# Mutating a minibinder against a CobE/GbiG domain

A phenylalanine in a proline-rich loop, near the end of the target chain, is the most distinctive residue of this site. The target is a CobE/GbiG C-terminal domain-containing protein from Comamonas, and the design is an 89-residue minibinder.

Target sequence: MRYLFAGWGFQAGALSQSFESCWTQAHQRLESADSAPCRWTFALLASKSQTSAARALQDWARQIPGHIDWKTCAESEIAHIATPSHSARLQQRFATGSVAEALALQAGAALTHRRLLVLRTVSADRRATLAIAGLPLPTPFTPGVLP

Starting binder: SKKLKEKDFLIDPKASPKELKKDLKKFKKQVKKDYDVDNLSEDNKMVASGIMYQFTTAVNANKDKFESAKDWEKLGKAIEKLYKELLLN

Backbone model:
């Protein structure tokens, strides 16, 4: 079982195609172990959770197989989380360089060794962003032995 | 009902093979004592996966401190067995 944490950033007017674009890019970059089942947590800002864009995200996510745990995070919970991606505007507004990366890291905070596995991706229409955090895949102990 | 926490089983990333073996025995004994390992909650499985990741990482990082490759592989297999018992049941 692999535990993965997705952080979602979006503008008003983000649509299902915005989220699909981010998801396809991010999932393609995600290093995977063959046949390992995954459990997802999807995180968004609490301040954006009651918007039409947030409803569109949740509606779009119903097509993803398996269970998704949904979390909302306060802006104060993601403030000062260091992120590799950086926007001066987001640093000024949220005290973090990337809302998506900060949300992913915050959603996985119970795992102190979680890291960003996929840096911030931006949808083709630039209305949504996605980052993924979790534990890296471990190095095998011997040829063909996984953790 | 009891919540597993990573802070209760922190693994020194520079631990010796002797320390790692002791810590794994302690974790295995404690988790089997305090939990129904065949019916762990999803939150407890998630935290257990983090603890098992720490063991794997420390064993790999300190491979040169083991007396032999066989000793290193034996501890690695014990970690893999416990991982399967806790997370893949």
């Amino acid at each position: 079982m692999r535990y993965l944490f997705a952080g979602w950033g979006f503008q008003a007017g983000a649509l299902s195609q915005s989220f699909e674009s981010c998801w396809t890019q991010a999932h393609q970059r995600l290093e995977s172990a063959d046949s390992a089942p995954c459990r997802w947590t999807f995180a968004l800002l609490a301040s954006k959770s009651q918007t039409s864009a947030a409803r569109a995200l949740q509606d779009w996510a119903r097509q993803i197989p398996g269970h998704i745990d949904w979390k909302t995070c306060a802006e104060s919970e993601i403030a000062h989380i260091a992120t590799p991606s950086h926007s001066a505007r987001l640093q000024q507004r949220f005290a973090t360089g990337s809302v998506a990366e900060a949300l992913a890291l915050q959603a996985g905070a119970a795992l102190t060794h979680r890291r960003l596995l996929v840096l911030r991706t931006v949808s083709a229409d630039r209305r949504a962003t996605l980052a993924i955090a979790g534990l890296p895949l471990p190095t095998p102990f011997t040829p063909g032995v996984l953790p | 009902s009891k919540k597993l926490k990573e802070k209760d089983f922190l693994i020194d990333p520079k631990a010796s093979p002797k320390e790692l073996k002791k810590d794994l025995k302690k974790f295995k004994k404690q988790v089997k004592k305090d939990y129904d390992v065949d019916n762990l909650s999803e939150d407890n499985k998630m935290v257990a996966s983090g603890i098992m990741y720490q063991f794997t990482t420390a064993v790999n990082a300190n491979k040169d401190k083991f007396e032999s490759a066989k000793d290193w592989e034996k501890l690695g297999k014990a970690i893999e067995k416990l991982y399967k018992e806790l997370l893949l049941n």

That phenylalanine is target F141, and around it lie binder T56, V59 and N60 from helix 2, with W72 and I79 from helix 3. Earlier in helix 2, Y53 and Q54 meet target H113, while E42, M46 and S49 cover target Y3 on a strand. From a loop, binder E6 reaches target T112.

All structures here are modeled, and every effect on binding is predicted rather than measured. Each candidate makes one mutation in the parent, meaning the best binder so far.

## E6F

For E6F, the model expects binding to fall sharply. The parent's loop glutamate hydrogen-bonds to both the backbone and the side chain of target T112. Phenylalanine rests against target T112 and H113 but can make neither bond. The pose shifts, and new hydrogen bonds from binder Y53 and Y83 to the target backbone apparently fail to compensate.

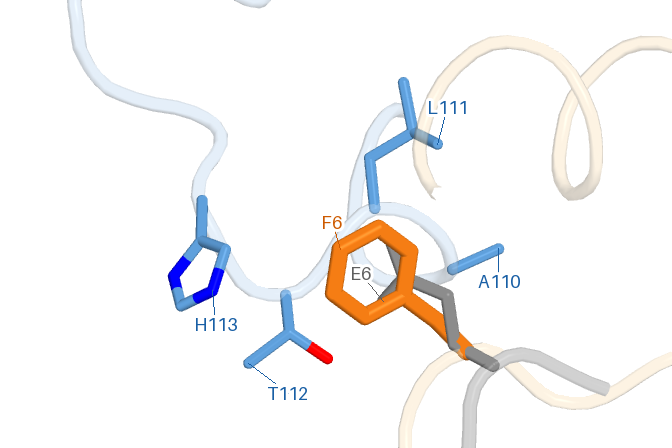
E6F beside target T112 and H113, with the old side chain in gray, the new one in orange and target residues in blue. The close-ups each come from a single predicted structure, whose polar contacts are dashed; some don't hold up in repeat predictions, and the text doesn't count them.

## E6R

Predicted affinity after E6R stands far below that of the parent. The model cannot place this candidate reliably, so there are no new contacts to read. Arginine's side chain donates hydrogen bonds where glutamate's accepts them, which probably makes it a poor partner for target T112.

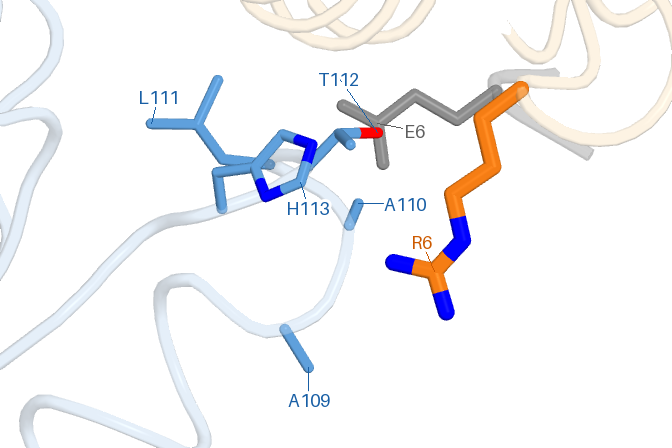
E6R with the target stretch from A109 to H113.

## E42K

Set against the parent, the E42K candidate is predicted to bind more weakly. On helix 2, E42 hydrogen-bonds to target Y3 and lies against target R39. Lysine leaves Y3 and forms a salt bridge with target D69, while staying beside the positively charged R39. The lost bond and the like charges plausibly outweigh the new ion pair.

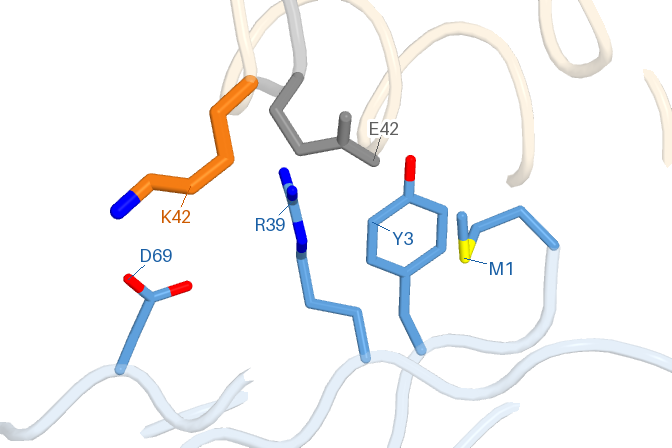
E42K among target Y3, R39 and D69.

## K45Q

Binding after K45Q is reduced, according to the model. Lysine and glutamine both only graze target Y3 from helix 2, but binder E42 loses its hydrogen bond to that tyrosine. The cost may therefore be indirect.

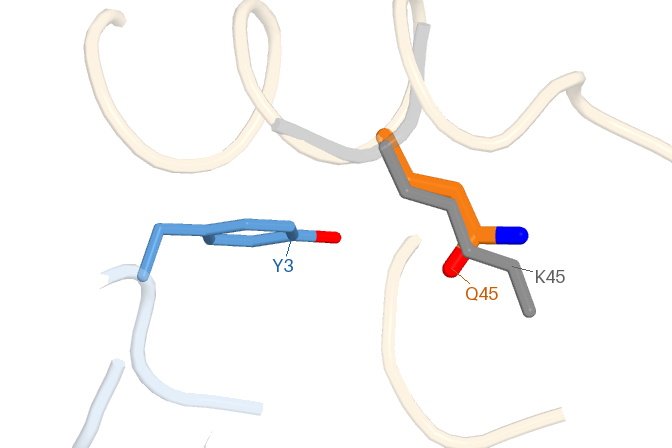
K45Q next to target Y3.

## Y53V

The Y53V mutation badly hurts predicted binding. This helix 2 tyrosine spans target H113, L135 and P136, whereas valine reaches only L135. A short, branched side chain seems unable to cover the surface that a flat ring does.

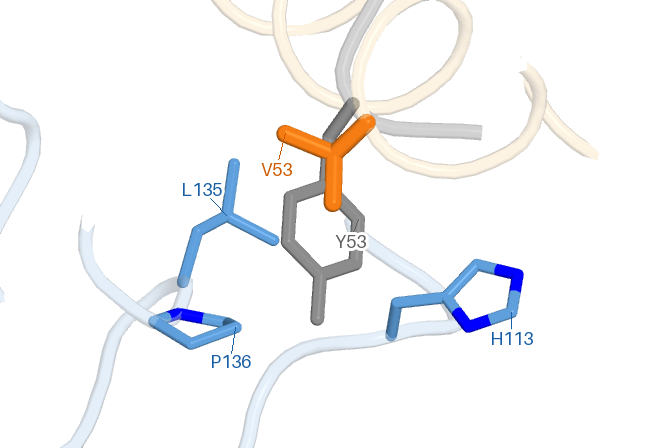
Y53V facing target H113, L135 and P136.

## E73Q

For E73Q, the model expects binding to rise. The helix 3 glutamate has no lasting contact with the target, while glutamine settles against target P143 and L146. Binder Y83 also gains a hydrogen bond to the backbone of target M1. Removing a charge near nonpolar residues may matter as much as the added contacts. E73Q is carried forward.

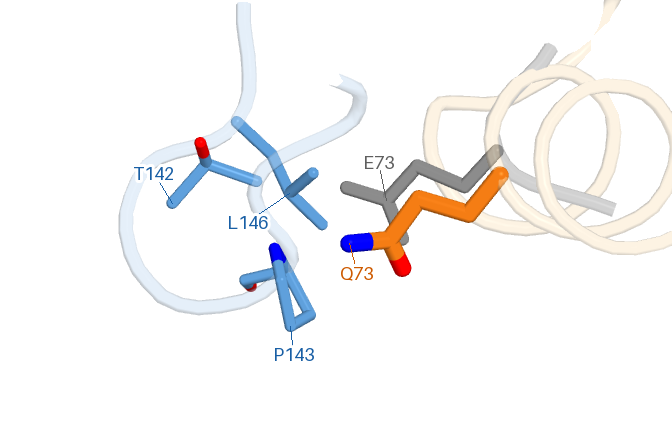
E73Q near target T142, P143 and L146.

## K45P

Computed affinity after K45P stands far below that of the new parent. Position 45 still just brushes target Y3, but binder E42 loses its bond to Y3 and its contact with target R39, and binder E6 comes away from target L111. Proline lacks the backbone NH that a helix relies on, so distortion of helix 2 could contribute.

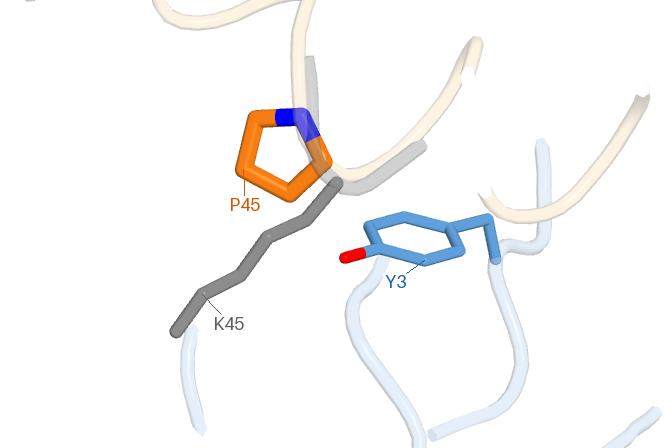
K45P next to target Y3.

## E80F

Compared with the parent, the E80F candidate binds more weakly in the model. Glutamate at this helix 3 position already touches target F141, and phenylalanine does the same without finding another partner. Pairing two aromatic rings is no guarantee of a gain, though the contacts do not explain the loss.

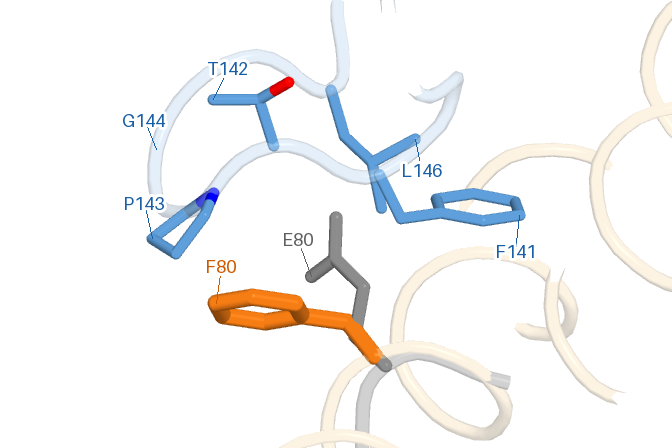
E80F by the target loop around F141 and P143.

## W72Y

Predicted binding after W72Y is improved. Tyrosine keeps the contact that tryptophan makes from helix 3 to target F141, and it also touches target T142 and hydrogen-bonds to its backbone. A ring tipped with a hydroxyl appears well suited to a loop offering both nonpolar surface and free backbone groups. Elsewhere, binder L88 meets target M1. The parent now carries W72Y/E73Q.

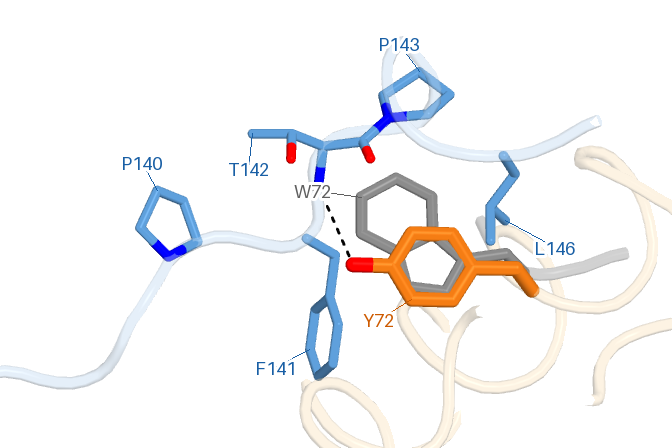
W72Y alongside target F141, T142 and P143.

## E6W

The E6W mutation is expected to hurt binding severely. Like phenylalanine, tryptophan lies against target T112 and H113 and gives up the hydrogen bonds to T112. Binder L88 also loses target M1. A larger ring seems no substitute for the carboxylate.

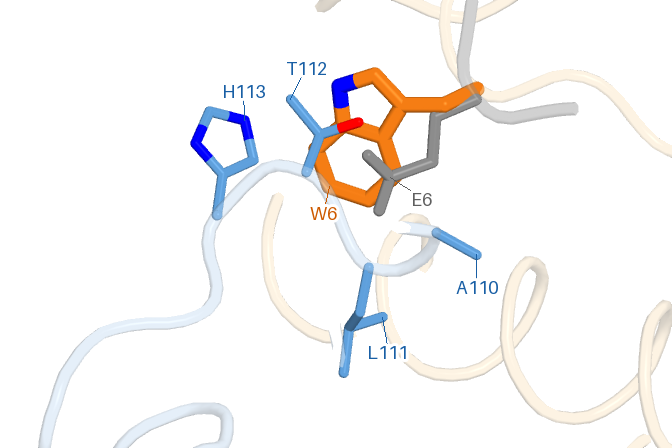
E6W with target L111, T112 and H113.

## K45N

For K45N, the model expects binding to fall steeply. The marginal contact with target Y3 is unchanged, yet binder Y83 and L88 both let go of target M1. Asparagine, like proline, is a poorer helix former than glutamine, and all three remove a positive charge. Helix stability and charge may thus both matter at position 45, where direct contacts explain little.

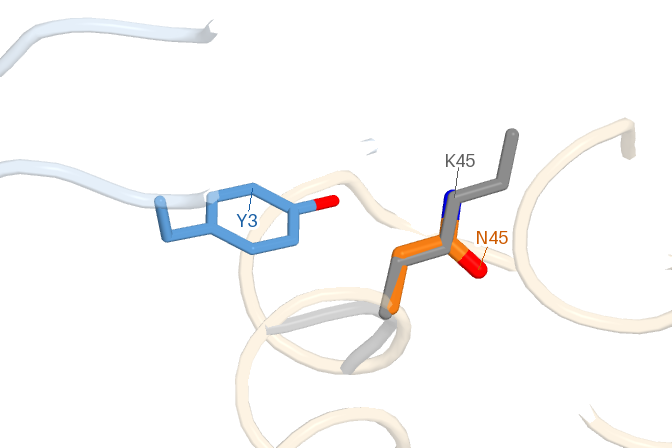
K45N next to target Y3.

## T56L

Modeled affinity after T56L stands far below that of the parent. From helix 2, leucine keeps threonine's contact with target F141 and adds target P138. However, binder Y72 loses its hold on target T142, hydrogen bond included, and binder I79 parts from F141. The likely lesson is that extra bulk crowds the pocket around the phenylalanine.

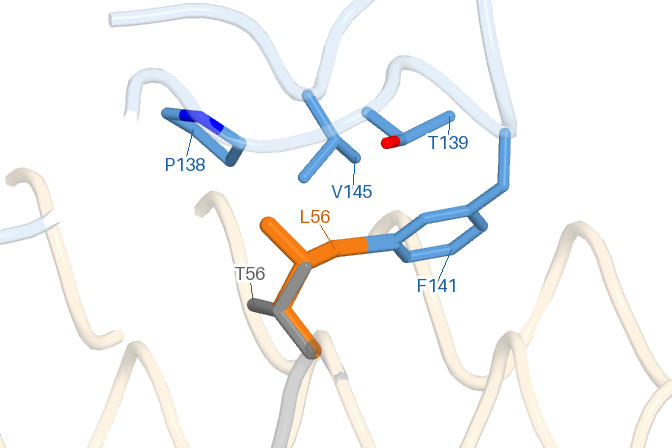
T56L among target P138, T139 and F141.

## Y53F

The Y53F candidate and the parent are predicted to bind about equally. Phenylalanine covers target H113, L135 and P136 just as tyrosine does, suggesting that the ring matters more than the hydroxyl. Some packing by binder Y72 and L88 is lost at no evident cost. The parent keeps Y53.

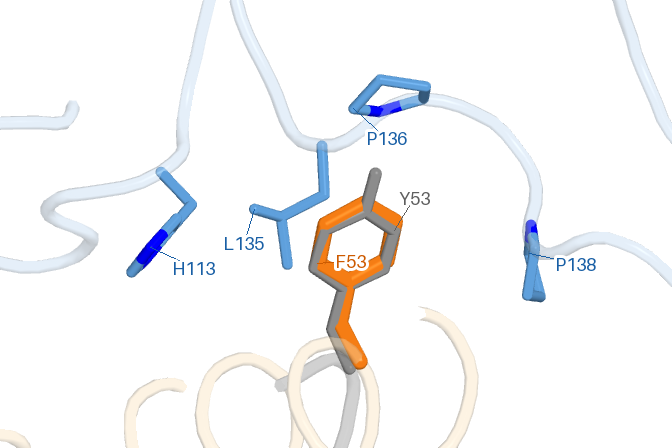
Y53F facing target H113, L135, P136 and P138.

## Q54N

Binding after Q54N is essentially unchanged in the prediction. On helix 2, glutamine leans against target H113, while the shorter asparagine hydrogen-bonds to it. One interaction seems to replace another of similar worth, and Q54 stays.

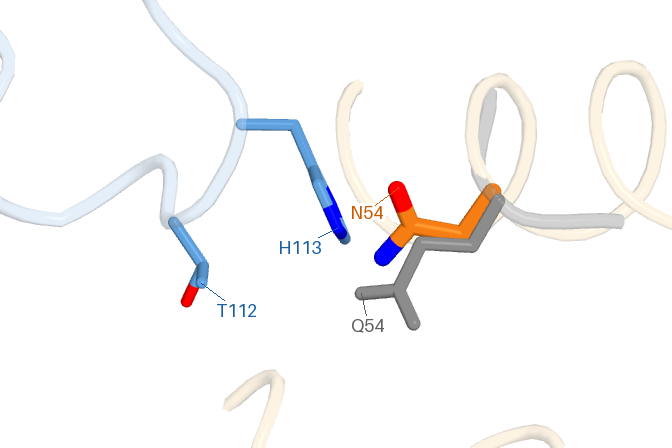
Q54N beside target T112 and H113.

## L87V

The L87V mutation helps predicted binding. At the end of helix 3, leucine only skims target M1, whereas valine packs against it. The smaller side chain presumably fits more closely beside the methionine. The parent becomes W72Y/E73Q/L87V.

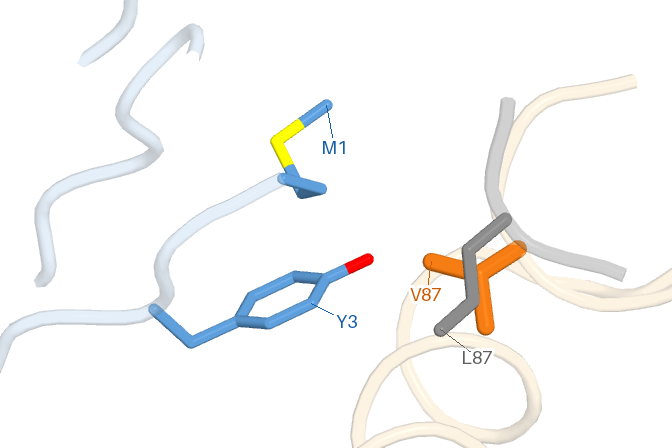
L87V near target M1 and Y3.

## Q73G

For Q73G, the model expects binding to hold. In this parent, Q73 makes only glancing contact with target P143, and glycine makes no steady contact at all. If the side chain is dispensable, the earlier benefit of E73Q may come mostly from removing glutamate. Q73 is retained.

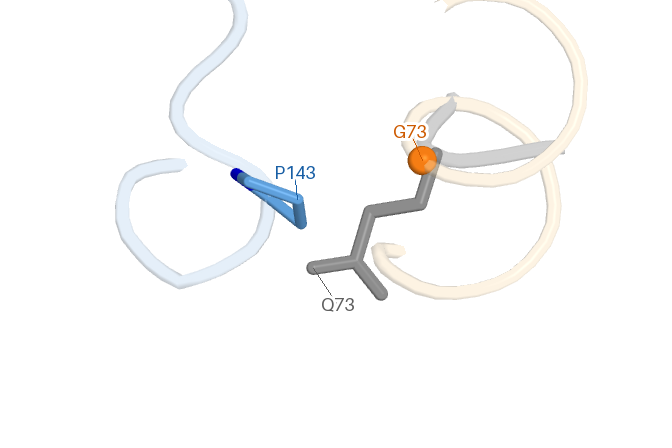
Q73G near target P143.

## E6F on the W72Y/E73Q/L87V parent

Predicted affinity after E6F stands below that of this parent. Phenylalanine again trades the hydrogen bonds to target T112 for packing against target T112 and H113, and it also lacks glutamate's contact with target L111. Binder Y53 loses H113. The penalty is milder than in the starting design, but E6 remains preferred.

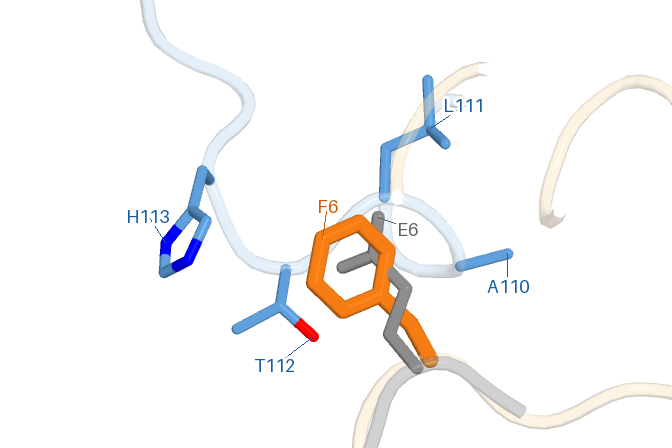
E6F with the target stretch from A110 to H113.

## Y53D

Against the parent, the Y53D candidate is predicted to bind far more weakly. Tyrosine here covers target H113, L135, P136 and P138, while aspartate yields no trustworthy arrangement of the complex. A small, charged side chain is probably ill suited to this largely nonpolar patch.

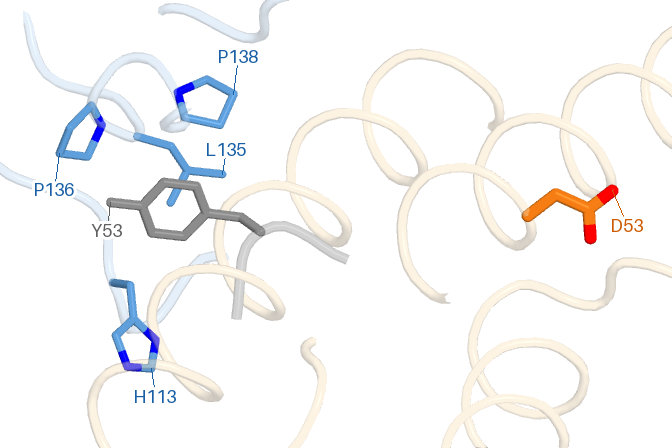
Y53D laid onto the parent's pose, with target H113, L135, P136 and P138.

## The resulting design

The best design overall is W72Y/E73Q/L87V. It is predicted to bind far better than the starting binder, and its interface is modeled with confidence.

Final binder: SKKLKEKDFLIDPKASPKELKKDLKKFKKQVKKDYDVDNLSEDNKMVASGIMYQFTTAVNANKDKFESAKDYQKLGKAIEKLYKELVLN

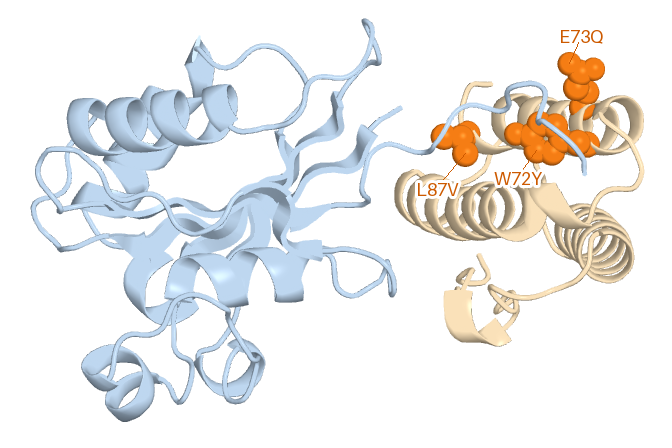
The whole final complex, with the target in pale blue, the binder in pale orange and the side chains that differ from the start as orange spheres.

## What this target wants from a binder

Around target F141, the predictions favor a close-fitting pocket, formed by binder T56, V59, N60, Y72, I79 and E80. Binder N60 and Y72 also hydrogen-bond to the backbone of that target loop, and K63 to target T142. Tyrosine is preferred to tryptophan at position 72, while the bulkier leucine at 56 and phenylalanine at 80 are disfavored.

Across the rest of the site, they favor an aromatic ring at binder position 53, either tyrosine or phenylalanine, and glutamates at 6 and 42 to hydrogen-bond with target T112 and Y3. Position 54 accepts either amide, 73 tolerates glutamine or glycine, and valine at 87 suits target M1. Binder M46 and S49 also cover target Y3, but no alternatives are tested there.

The predictions argue against aromatic residues or arginine at binder position 6, lysine at 42, and valine or aspartate at 53. They also favor keeping K45, even though it hardly meets the target.